A phenylalanine near the start of the target chain stands out at this site, gathering methionine, leucine and isoleucine side chains from a 91-residue minibinder. The target is a LysR family transcriptional regulator substrate-binding protein from Comamonadaceae. All structures and binding effects here are computed, not measured.

Target sequence: MHQFSFEPLCNEELVLLVGAKHPLASRKRMRMVELHRREMILPSSRYTTRRMIDEAFAAAGATPIVRAESDSITAMLGMVRQSHLATIVSRHAVQGDSGFKIIALESPTPMRTPGLVRLKGAPVDPAQATLASIIREVTTAADFQPLQRNR

Starting binder: SKNYSADTLRKKIMKLLENLPNQKKVKELLDKLSKKQLEEILDIAEKGEKVSIFFGGPETEKEMEKALKSVGLIPSSKQNKDIFGIFVKKN

Predicted complex (target, then binder):
């Protein structure tokens, strides 16, 4: 990234999310291969997170049945809560909501590291700095795991 | 901007940030900003030249450029402005 700087904000596991009455609701963890042919709602292919999910499925040799796609996390969560669809989201998207069951994913564990990207040498824009400060505070609050997980 | 109220400005900015976690905290932080600060933030986001929010992790410089182009942040080298966004890096 010679033209850009990258400031990492946090490390996030992506997790399987199901509603409380889903057949998988009692599971605490699953391997990605166990999601073969399971019905899912996922982000559309225009989102980089969808690419990471697809790469994890490919690495496991598994293919989900994608019943729906959505660009709205709120819409995906609504569908998951009221159906037998599952989705894959950041653990932080549902922290503290008892209407969902979080299932850890393994082999592989999908991970992402959100961060701020700036063009090197660009002047500081005060409005951009204010927006960056908001994003940093929200993503580095006590609700997020520390950067660089090594456990 | 078009003389929006502070409440209208906050709603528009909340929409831009809808994929961030903890939307209640986002609102609390926006409530602390002046109307002028809210106008300036919305102005950079609506122009599409300076700010985009990414939840993605480019693995190469080419993937970074592709992601930025897909959201309209790199129109040309002579028109480039300060670029700001969230990228998700694969571990």
């Amino acid at each position: 990234m010679h033209q850009f700087s990258f400031e990492p904000l946090c490390n996030e596991e992506l997790v399987l999310l199901v509603g409380a009455k889903h057949p998988l609701a009692s599971r605490k963890r699953m391997r990605m291969v166990e999601l073969h042919r399971r019905e899912m709602i996922l982000p559309s292919s225009r989102y980089t997170t969808r690419r990471m999910i697809d790469e994890a499925f490919a690495a496991a040799g598994a293919t989900p049945i994608v019943r729906a796609e959505s660009d709205s996390i709120t819409a995906m969560l609504g569908m998951v809560r009221q159906s037998h669809l599952a989705t894959i989201v950041s653990r932080h998207a549902v922290q503290g909501d008892s209407g969902f069951k979080i299932i850890a994913l393994e082999s592989p564990t999908p991970m992402r590291t959100p961060g701020l990207v700036r063009l090197k040498g660009a002047p500081v824009d005060p409005a951009q700095a204010t927006l960056a400060s908001i994003i940093r505070e929200v993503t580095t609050a006590a609700d997020f795991q520390p950067l660089q997980r090594n456990r | 901007s078009k003389n929006y109220s502070a409440d209208t400005l906050r709603k528009k900015i909340m929409k831009l940030l809808e994929n961030l976690p903890n939307q209640k905290k986002v609102k609390e932080l926006l409530d602390k900003l002046s109307k002028k600060q809210l106008e300036e933030i919305l102005d950079i986001a609506e122009k599409g030249e300076k700010v985009s929010i990414f939840f993605g992790g480019p693995e190469t410089e080419k993937e970074m450029e592709k992601a930025l182009k897909s959201v309209g942040l790199i129109p040309s080298s002579k028109q480039n402005k300060d670029i700001f966004g969230i990228f998700v890096k694969k571990n």

Initially, binder M64, L68 and I83 meet that phenylalanine, target F4. The binder's second strand pairs with target T113, G115 and V117, while its helices cover a largely nonpolar target helix bearing L131, I134 and V138. Every mutation is made in the best binder so far, called the incumbent.

## Mutant 1

What is the expected binding outcome of I41V/I83L/K90H?

Prediction: Probably unchanged binding, so the starting design stays.

In the binder's third helix, the smaller V41 still reaches target T130 and L131. As the pose shifts, L83 leaves target F4, and H90 lacks the lysine's salt bridge to target E55. New nonpolar contacts from binder I44 and I74 may compensate.

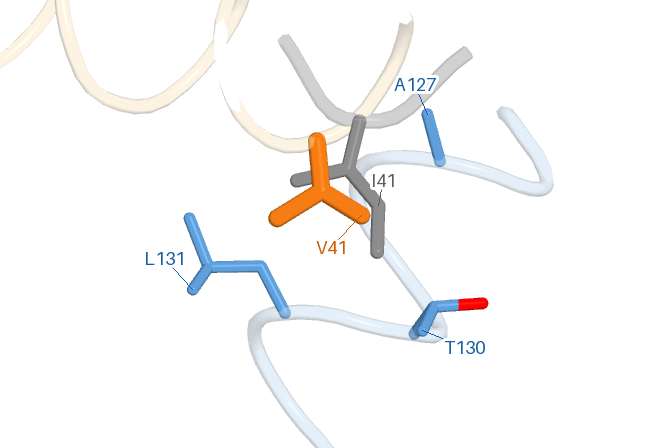
I41V beside target A127, T130 and L131, with the old side chain gray, the new one orange and target residues blue. The close-ups each come from a single predicted structure, whose polar contacts are dashed; a bond that most other predictions lack is treated as absent in the text.

## Mutant 2

Does K50H/F55N/E61L improve, impair or maintain binding?

Prediction: It likely maintains binding and is not carried forward.

Binder position 50 has no lasting contact either way, and F55 and E61 only graze the target. N55 remains marginal and L61 sits clear, so there seems little to lose.

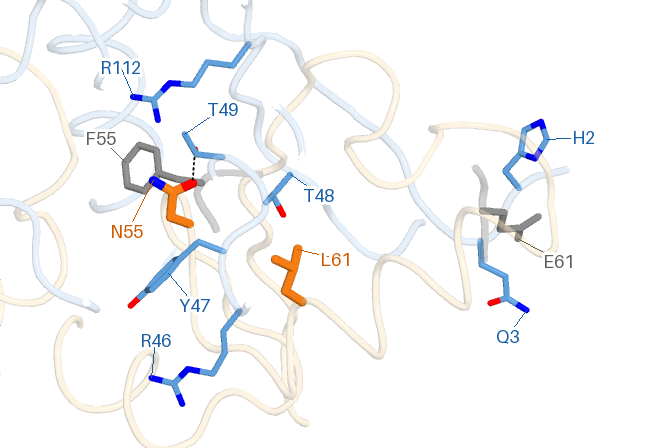
F55N/E61L with target H2, Q3, Y47, T49 and R112.

## Mutant 3

Is binding diminished in the N19E/I74D/N91Q variant?

Prediction: No, it is enhanced, and this becomes the incumbent.

Binder loop residue N19 rested against target I73. E19 instead hydrogen-bonds to the backbones and side chains of target T48 and T49 and forms a salt bridge with R112. Such donors and positive charge suit a carboxylate.

At the binder's tail, the longer Q91 adds hydrogen bonds to target N11 and the M111 backbone, while D74 makes no lasting contact. E19 is a plausible contributor, though no mutation is tested alone.

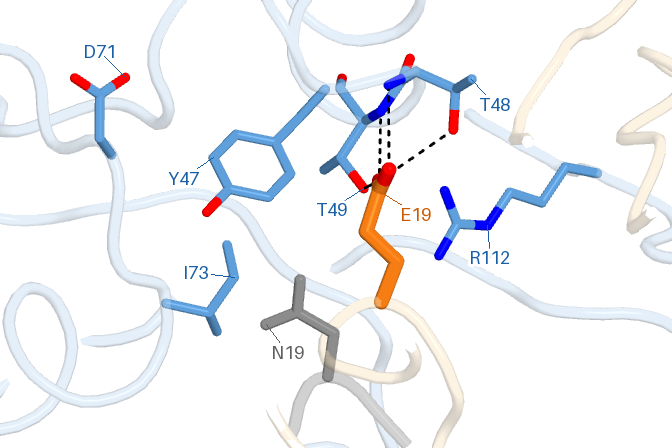
N19E among target Y47, T48, T49, I73 and R112.

## Mutant 4

How would you characterise the impact of E40F/M64Q/L68I/K89R on the bound state?

Prediction: It is strongly destabilised, and the incumbent stays.

In the binder's fourth helix, M64 lay against target F4 and V117, whereas polar Q64 meets M1. Losing that nonpolar cover may be the cost, since I68 still reaches target F4, R89 preserves the strand pairing and position 40 remains peripheral.

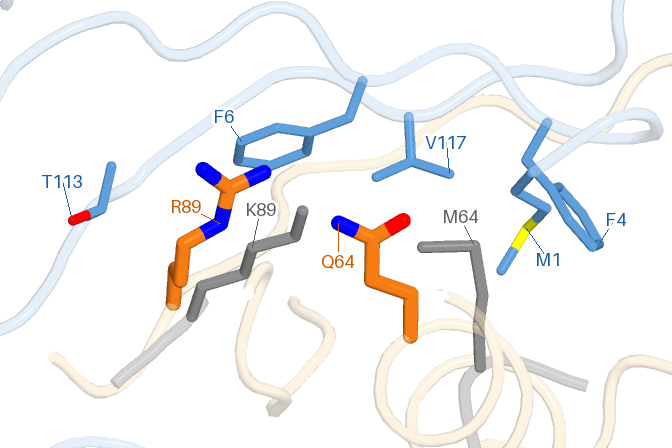
K89R/M64Q with target M1, F4, F6, T113 and V117.

## Mutant 5

What does L33F/E61R/I86A/K89F do to binding?

Prediction: It severely impairs binding and is set aside.

On the binder's second strand, I86 reached target I135, but alanine is too short, perhaps leaving a cavity. F89 retains the backbone bond to target T113, F33 adds target I134, and position 61 stays marginal. I86A is thus the likeliest suspect, though unproven.

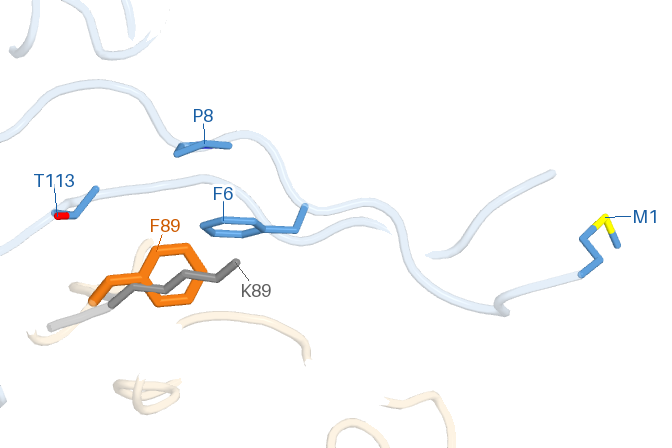
K89F beside target M1, F6, P8 and T113.

## Mutant 6

What binding outcome is expected from V26S/P75V/V88T/K90I?

Prediction: Probably little change, leaving the incumbent in place.

Binder S26 largely lets go of target V138, and T88 loses target P114. I90 trades the salt bridge with target E55 for nonpolar contact with M52, while V75 keeps target F4. Gains elsewhere, including binder P21 against target H92, may balance the losses.

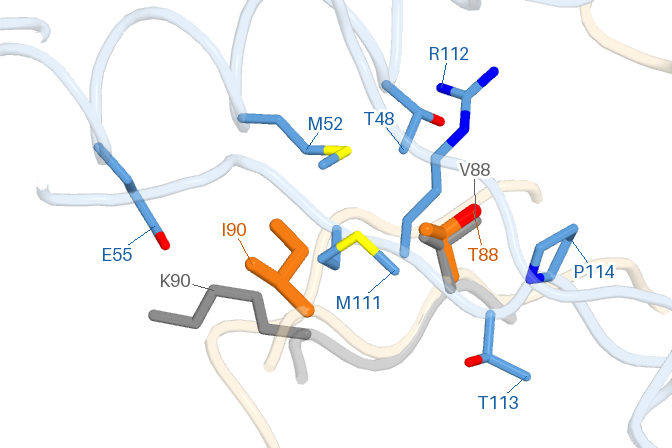
V88T/K90I with target M52, E55, R112 and P114.

## Mutant 7

Would E59V/E61D/I83L improve, impair or maintain binding?

Prediction: It likely maintains binding, and the incumbent is retained.

The shorter binder D61 gains a hydrogen bond to the backbone of target M1. L83 exchanges a backbone bond with target L119 for packing against F4 and V117, and position 59 stays out of contact. These trades appear to cancel.

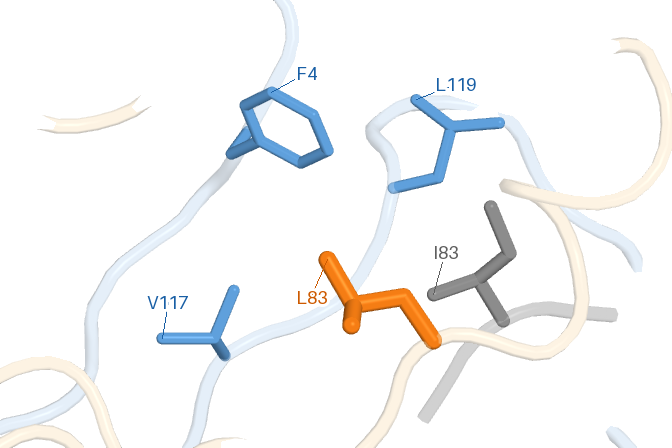
I83L near target F4, V117 and L119.

## Mutant 8

Is binding diminished in the E18V/L29I/I86R variant?

Prediction: Yes, greatly, so it is discarded.

The mutant cannot be placed reliably, leaving only the old contacts as clues. Valine cannot reproduce binder E18's salt bridge to target R46 or its hydrogen bond to Y47. R86 puts a charge where isoleucine met target I135. Either could hurt, as could reshaping binder L29 beside target I134.

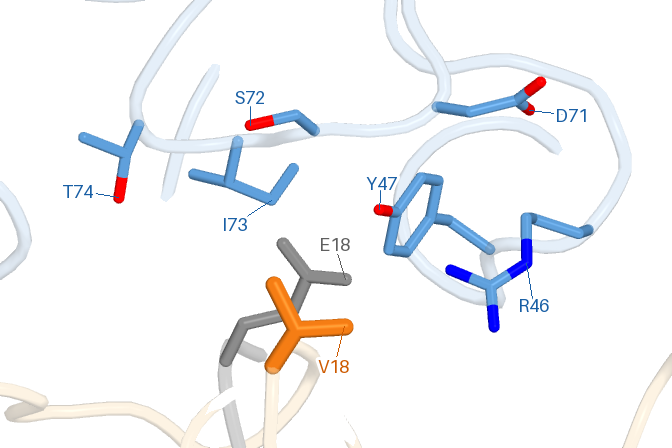
E18V laid onto the earlier design's pose, near target R46, Y47 and I73.

## Mutant 9

How does V26E/E61D/L68H/K90R affect the bound state?

Prediction: It is greatly destabilised, and the incumbent stands.

No dependable pose emerges. Binder V26 and L68 covered target V138 and F4 respectively, nonpolar partners that probably suit glutamate and histidine poorly. E61D, tolerated in mutant 7, and K90R both preserve charge and seem less suspect.

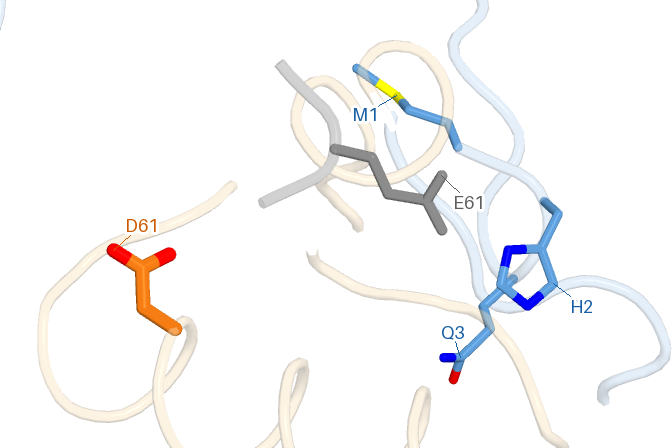
E61D laid onto the earlier design's pose, beside target M1, H2 and Q3.

## Mutant 10

What does M64L/F87Y/V88L do to binding?

Prediction: It leaves binding about the same and is not adopted.

Binder L64 still covers target F4. Along the paired strand, Y87 keeps the phenylalanine's contacts with target F6, G115 and V117, and the larger L88 adds target T48. Binder E19 loses its salt bridge to target R112, suggesting that this link is dispensable.

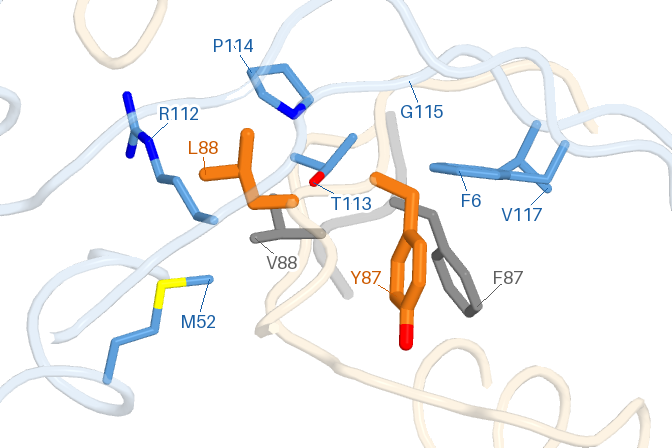
F87Y/V88L with target F6, R112, P114, G115 and V117.

## Mutant 11

What is the expected binding outcome of R10K/K11E/M64L/K89V?

Prediction: Probably unchanged binding, with no change of incumbent.

Binder positions 10 and 11 lie outside the interface, and L64 moves to target M1. V89 keeps both the contact with target F6 and the backbone bond to T113, neither of which requires lysine's charge.

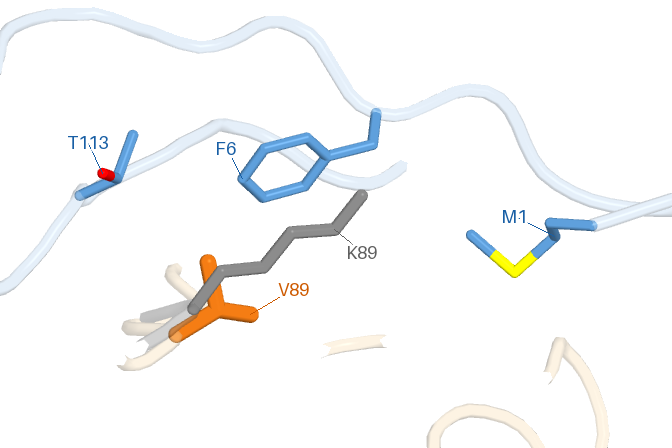
K89V beside target M1, F6 and T113.

## Mutant 12

Does E19F/L20F/L29A/Q91Y improve, impair or maintain binding?

Prediction: It likely impairs binding severely and is dropped.

Binder F19 touches target I73 but abandons the polar network at T48, T49 and R112. Y91 loses the glutamine's hydrogen bonds, and A29 no longer reaches target E137. Although F20 adds target T139, extra aromatic surface apparently cannot offset these losses.

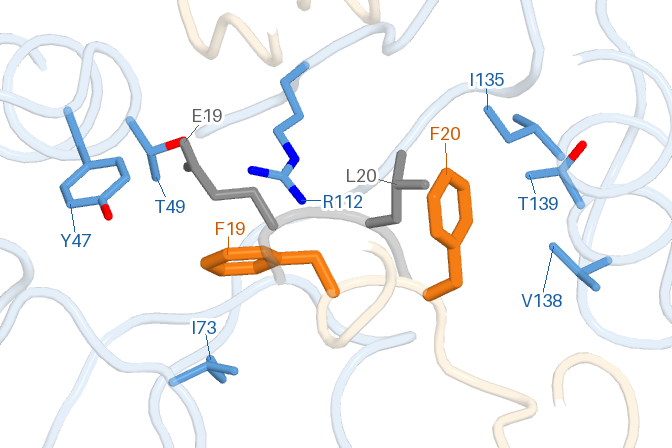
E19F/L20F with target T49, I73, R112, I135, V138 and T139.

## Mutant 13

Is binding diminished in the E18K/E19N/L33P/I53T variant?

Prediction: Yes, it is diminished, so the incumbent remains.

The pose shifts, and binder K18 and N19 lose the glutamates' bonds to target R46 through T49. Lysine may also be repelled by target R46. Binder P33 and T53 give up packing against target T130 and L131 respectively, so the cost may be shared.

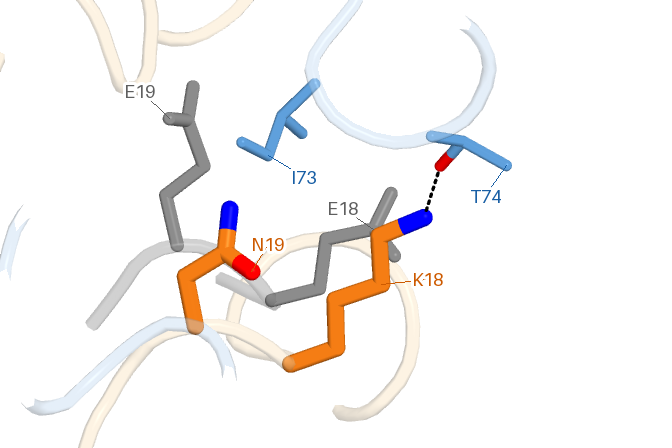
E19N/E18K near target I73 and T74, with the old binder laid onto the new pose.

## Mutant 14

How would you characterise the impact of V26L/E59V/P75I/I83L on the bound state?

Prediction: It is stabilised, and all these mutations carry forward.

The contacts do not explain the gain. Binder L26 only brushes target I134 and V138, I75 loses target F4, L83 loses the backbone bond to target L119, and V59 remains unengaged. The pose shifts, bringing binder N22 against target V138.

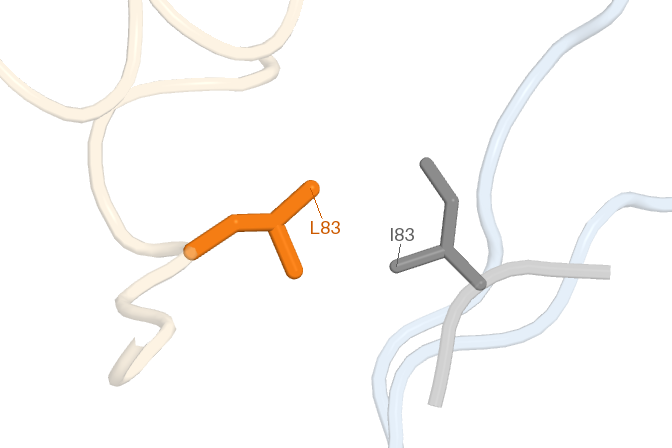
I83L with the old binder laid onto the new pose and no target residue close enough to draw.

## Mutant 15

What does E19Q/E40G/K50N/F55L do to binding?

Prediction: It sharply impairs binding and is not kept.

Binder Q19 resembles glutamate in size but is neutral, and the bonds to target T48, T49 and R112 vanish as the pose shifts. This suggests that the carboxylate matters, although G40 may also loosen the binder's third helix. New contacts from N50 to target Q128 and from L55 to target T48 seem insufficient.

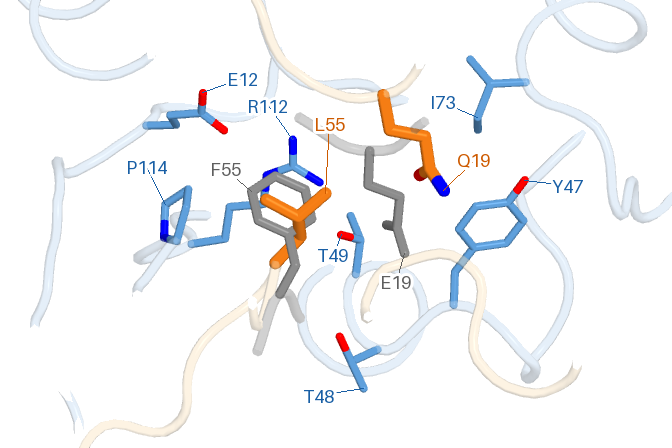
E19Q/F55L with target Y47, T48, T49, I73 and R112.

## Mutant 16

What binding outcome is expected from E61D/M64L/D82L/G85L?

Prediction: Probably improved binding, making this the incumbent.

None of these binder positions had a lasting contact beforehand. In a shifted pose, D61 hydrogen-bonds to the backbone of target H2, Q3 and F4, while L64 covers target M1, F4 and V117. L82 meets target L119, and L85 skims the target strand.

E61D and M64L each appeared in neutral mutants earlier, so the benefit may depend on this combination or pose.

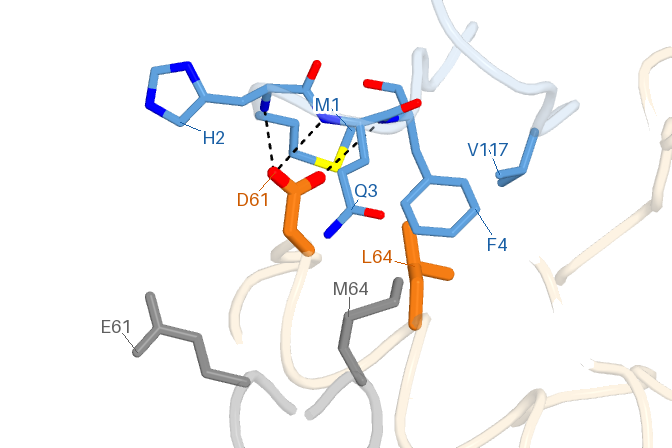
E61D/M64L with target M1 through F4 and V117, the old binder laid onto the new pose.

## Mutant 17

Would L20K/E40D/F84W/K90R improve, impair or maintain binding?

Prediction: It likely impairs binding greatly, and the incumbent holds.

Binder K20 loses the leucine's contact with target I135, and neighbouring E19 loses a hydrogen bond to target T48. Charge beside a nonpolar patch is a plausible cause. W84 touches more of the target but might crowd it, while the contacts at binder positions 40 and 90 are unchanged.

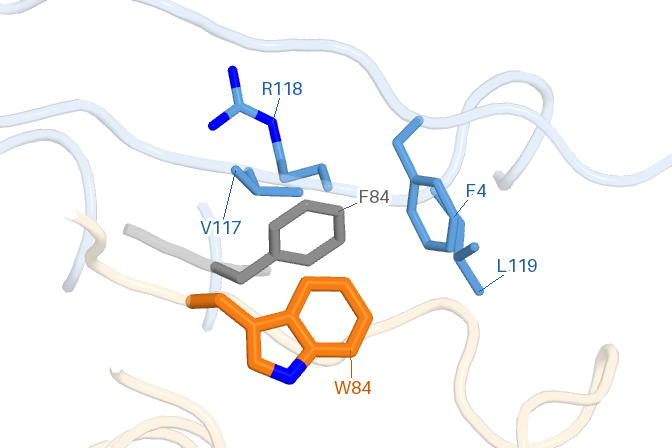
F84W beside target F4, V117, R118 and L119.

## What the target wants

Mutant 16 is the best design overall, with far better predicted binding than the start. It carries N19E/V26L/E59V/E61D/M64L/I74D/P75I/D82L/I83L/G85L/N91Q.

Final binder: SKNYSADTLRKKIMKLLEELPNQKKLKELLDKLSKKQLEEILDIAEKGEKVSIFFGGPVTDKELEKALKSVGLDISSKQNKLLFLIFVKKQ

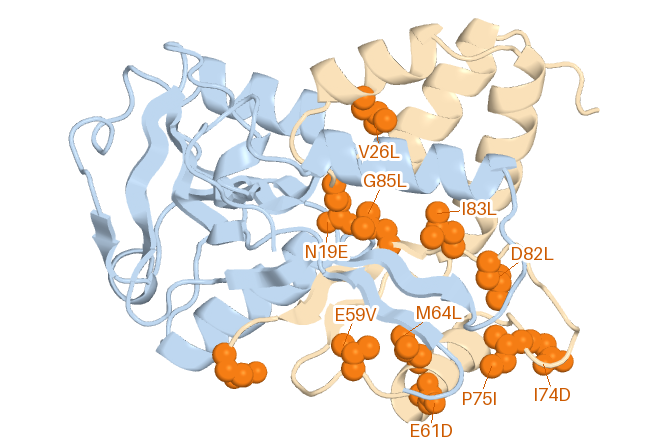
The final complex, with the target pale blue, the binder pale orange and side chains that differ from the start as orange spheres.

The predictions favor glutamates at binder positions 18 and 19, hydrogen-bonding to target Y47, T48 and T49. Every mutant replacing either fares worse, though always alongside other mutations. They also favor nonpolar binder residues at 20, 26, 29, 41 and 44 along the target helix from A127 to V138. Around target F4, the preferred arrangement combines binder D61 against the backbone with aliphatic side chains at 64, 68 and 75.

Strand pairing persists in a new register: binder F84, I86, V88 and K90 now bond to the backbones of target V117, G115, T113 and M111. The predictions favor keeping this strand largely hydrophobic, with some freedom in its side chains. They argue against alanine or arginine at binder position 86, charge at 20 or 26, and polar replacements at 64 or 68.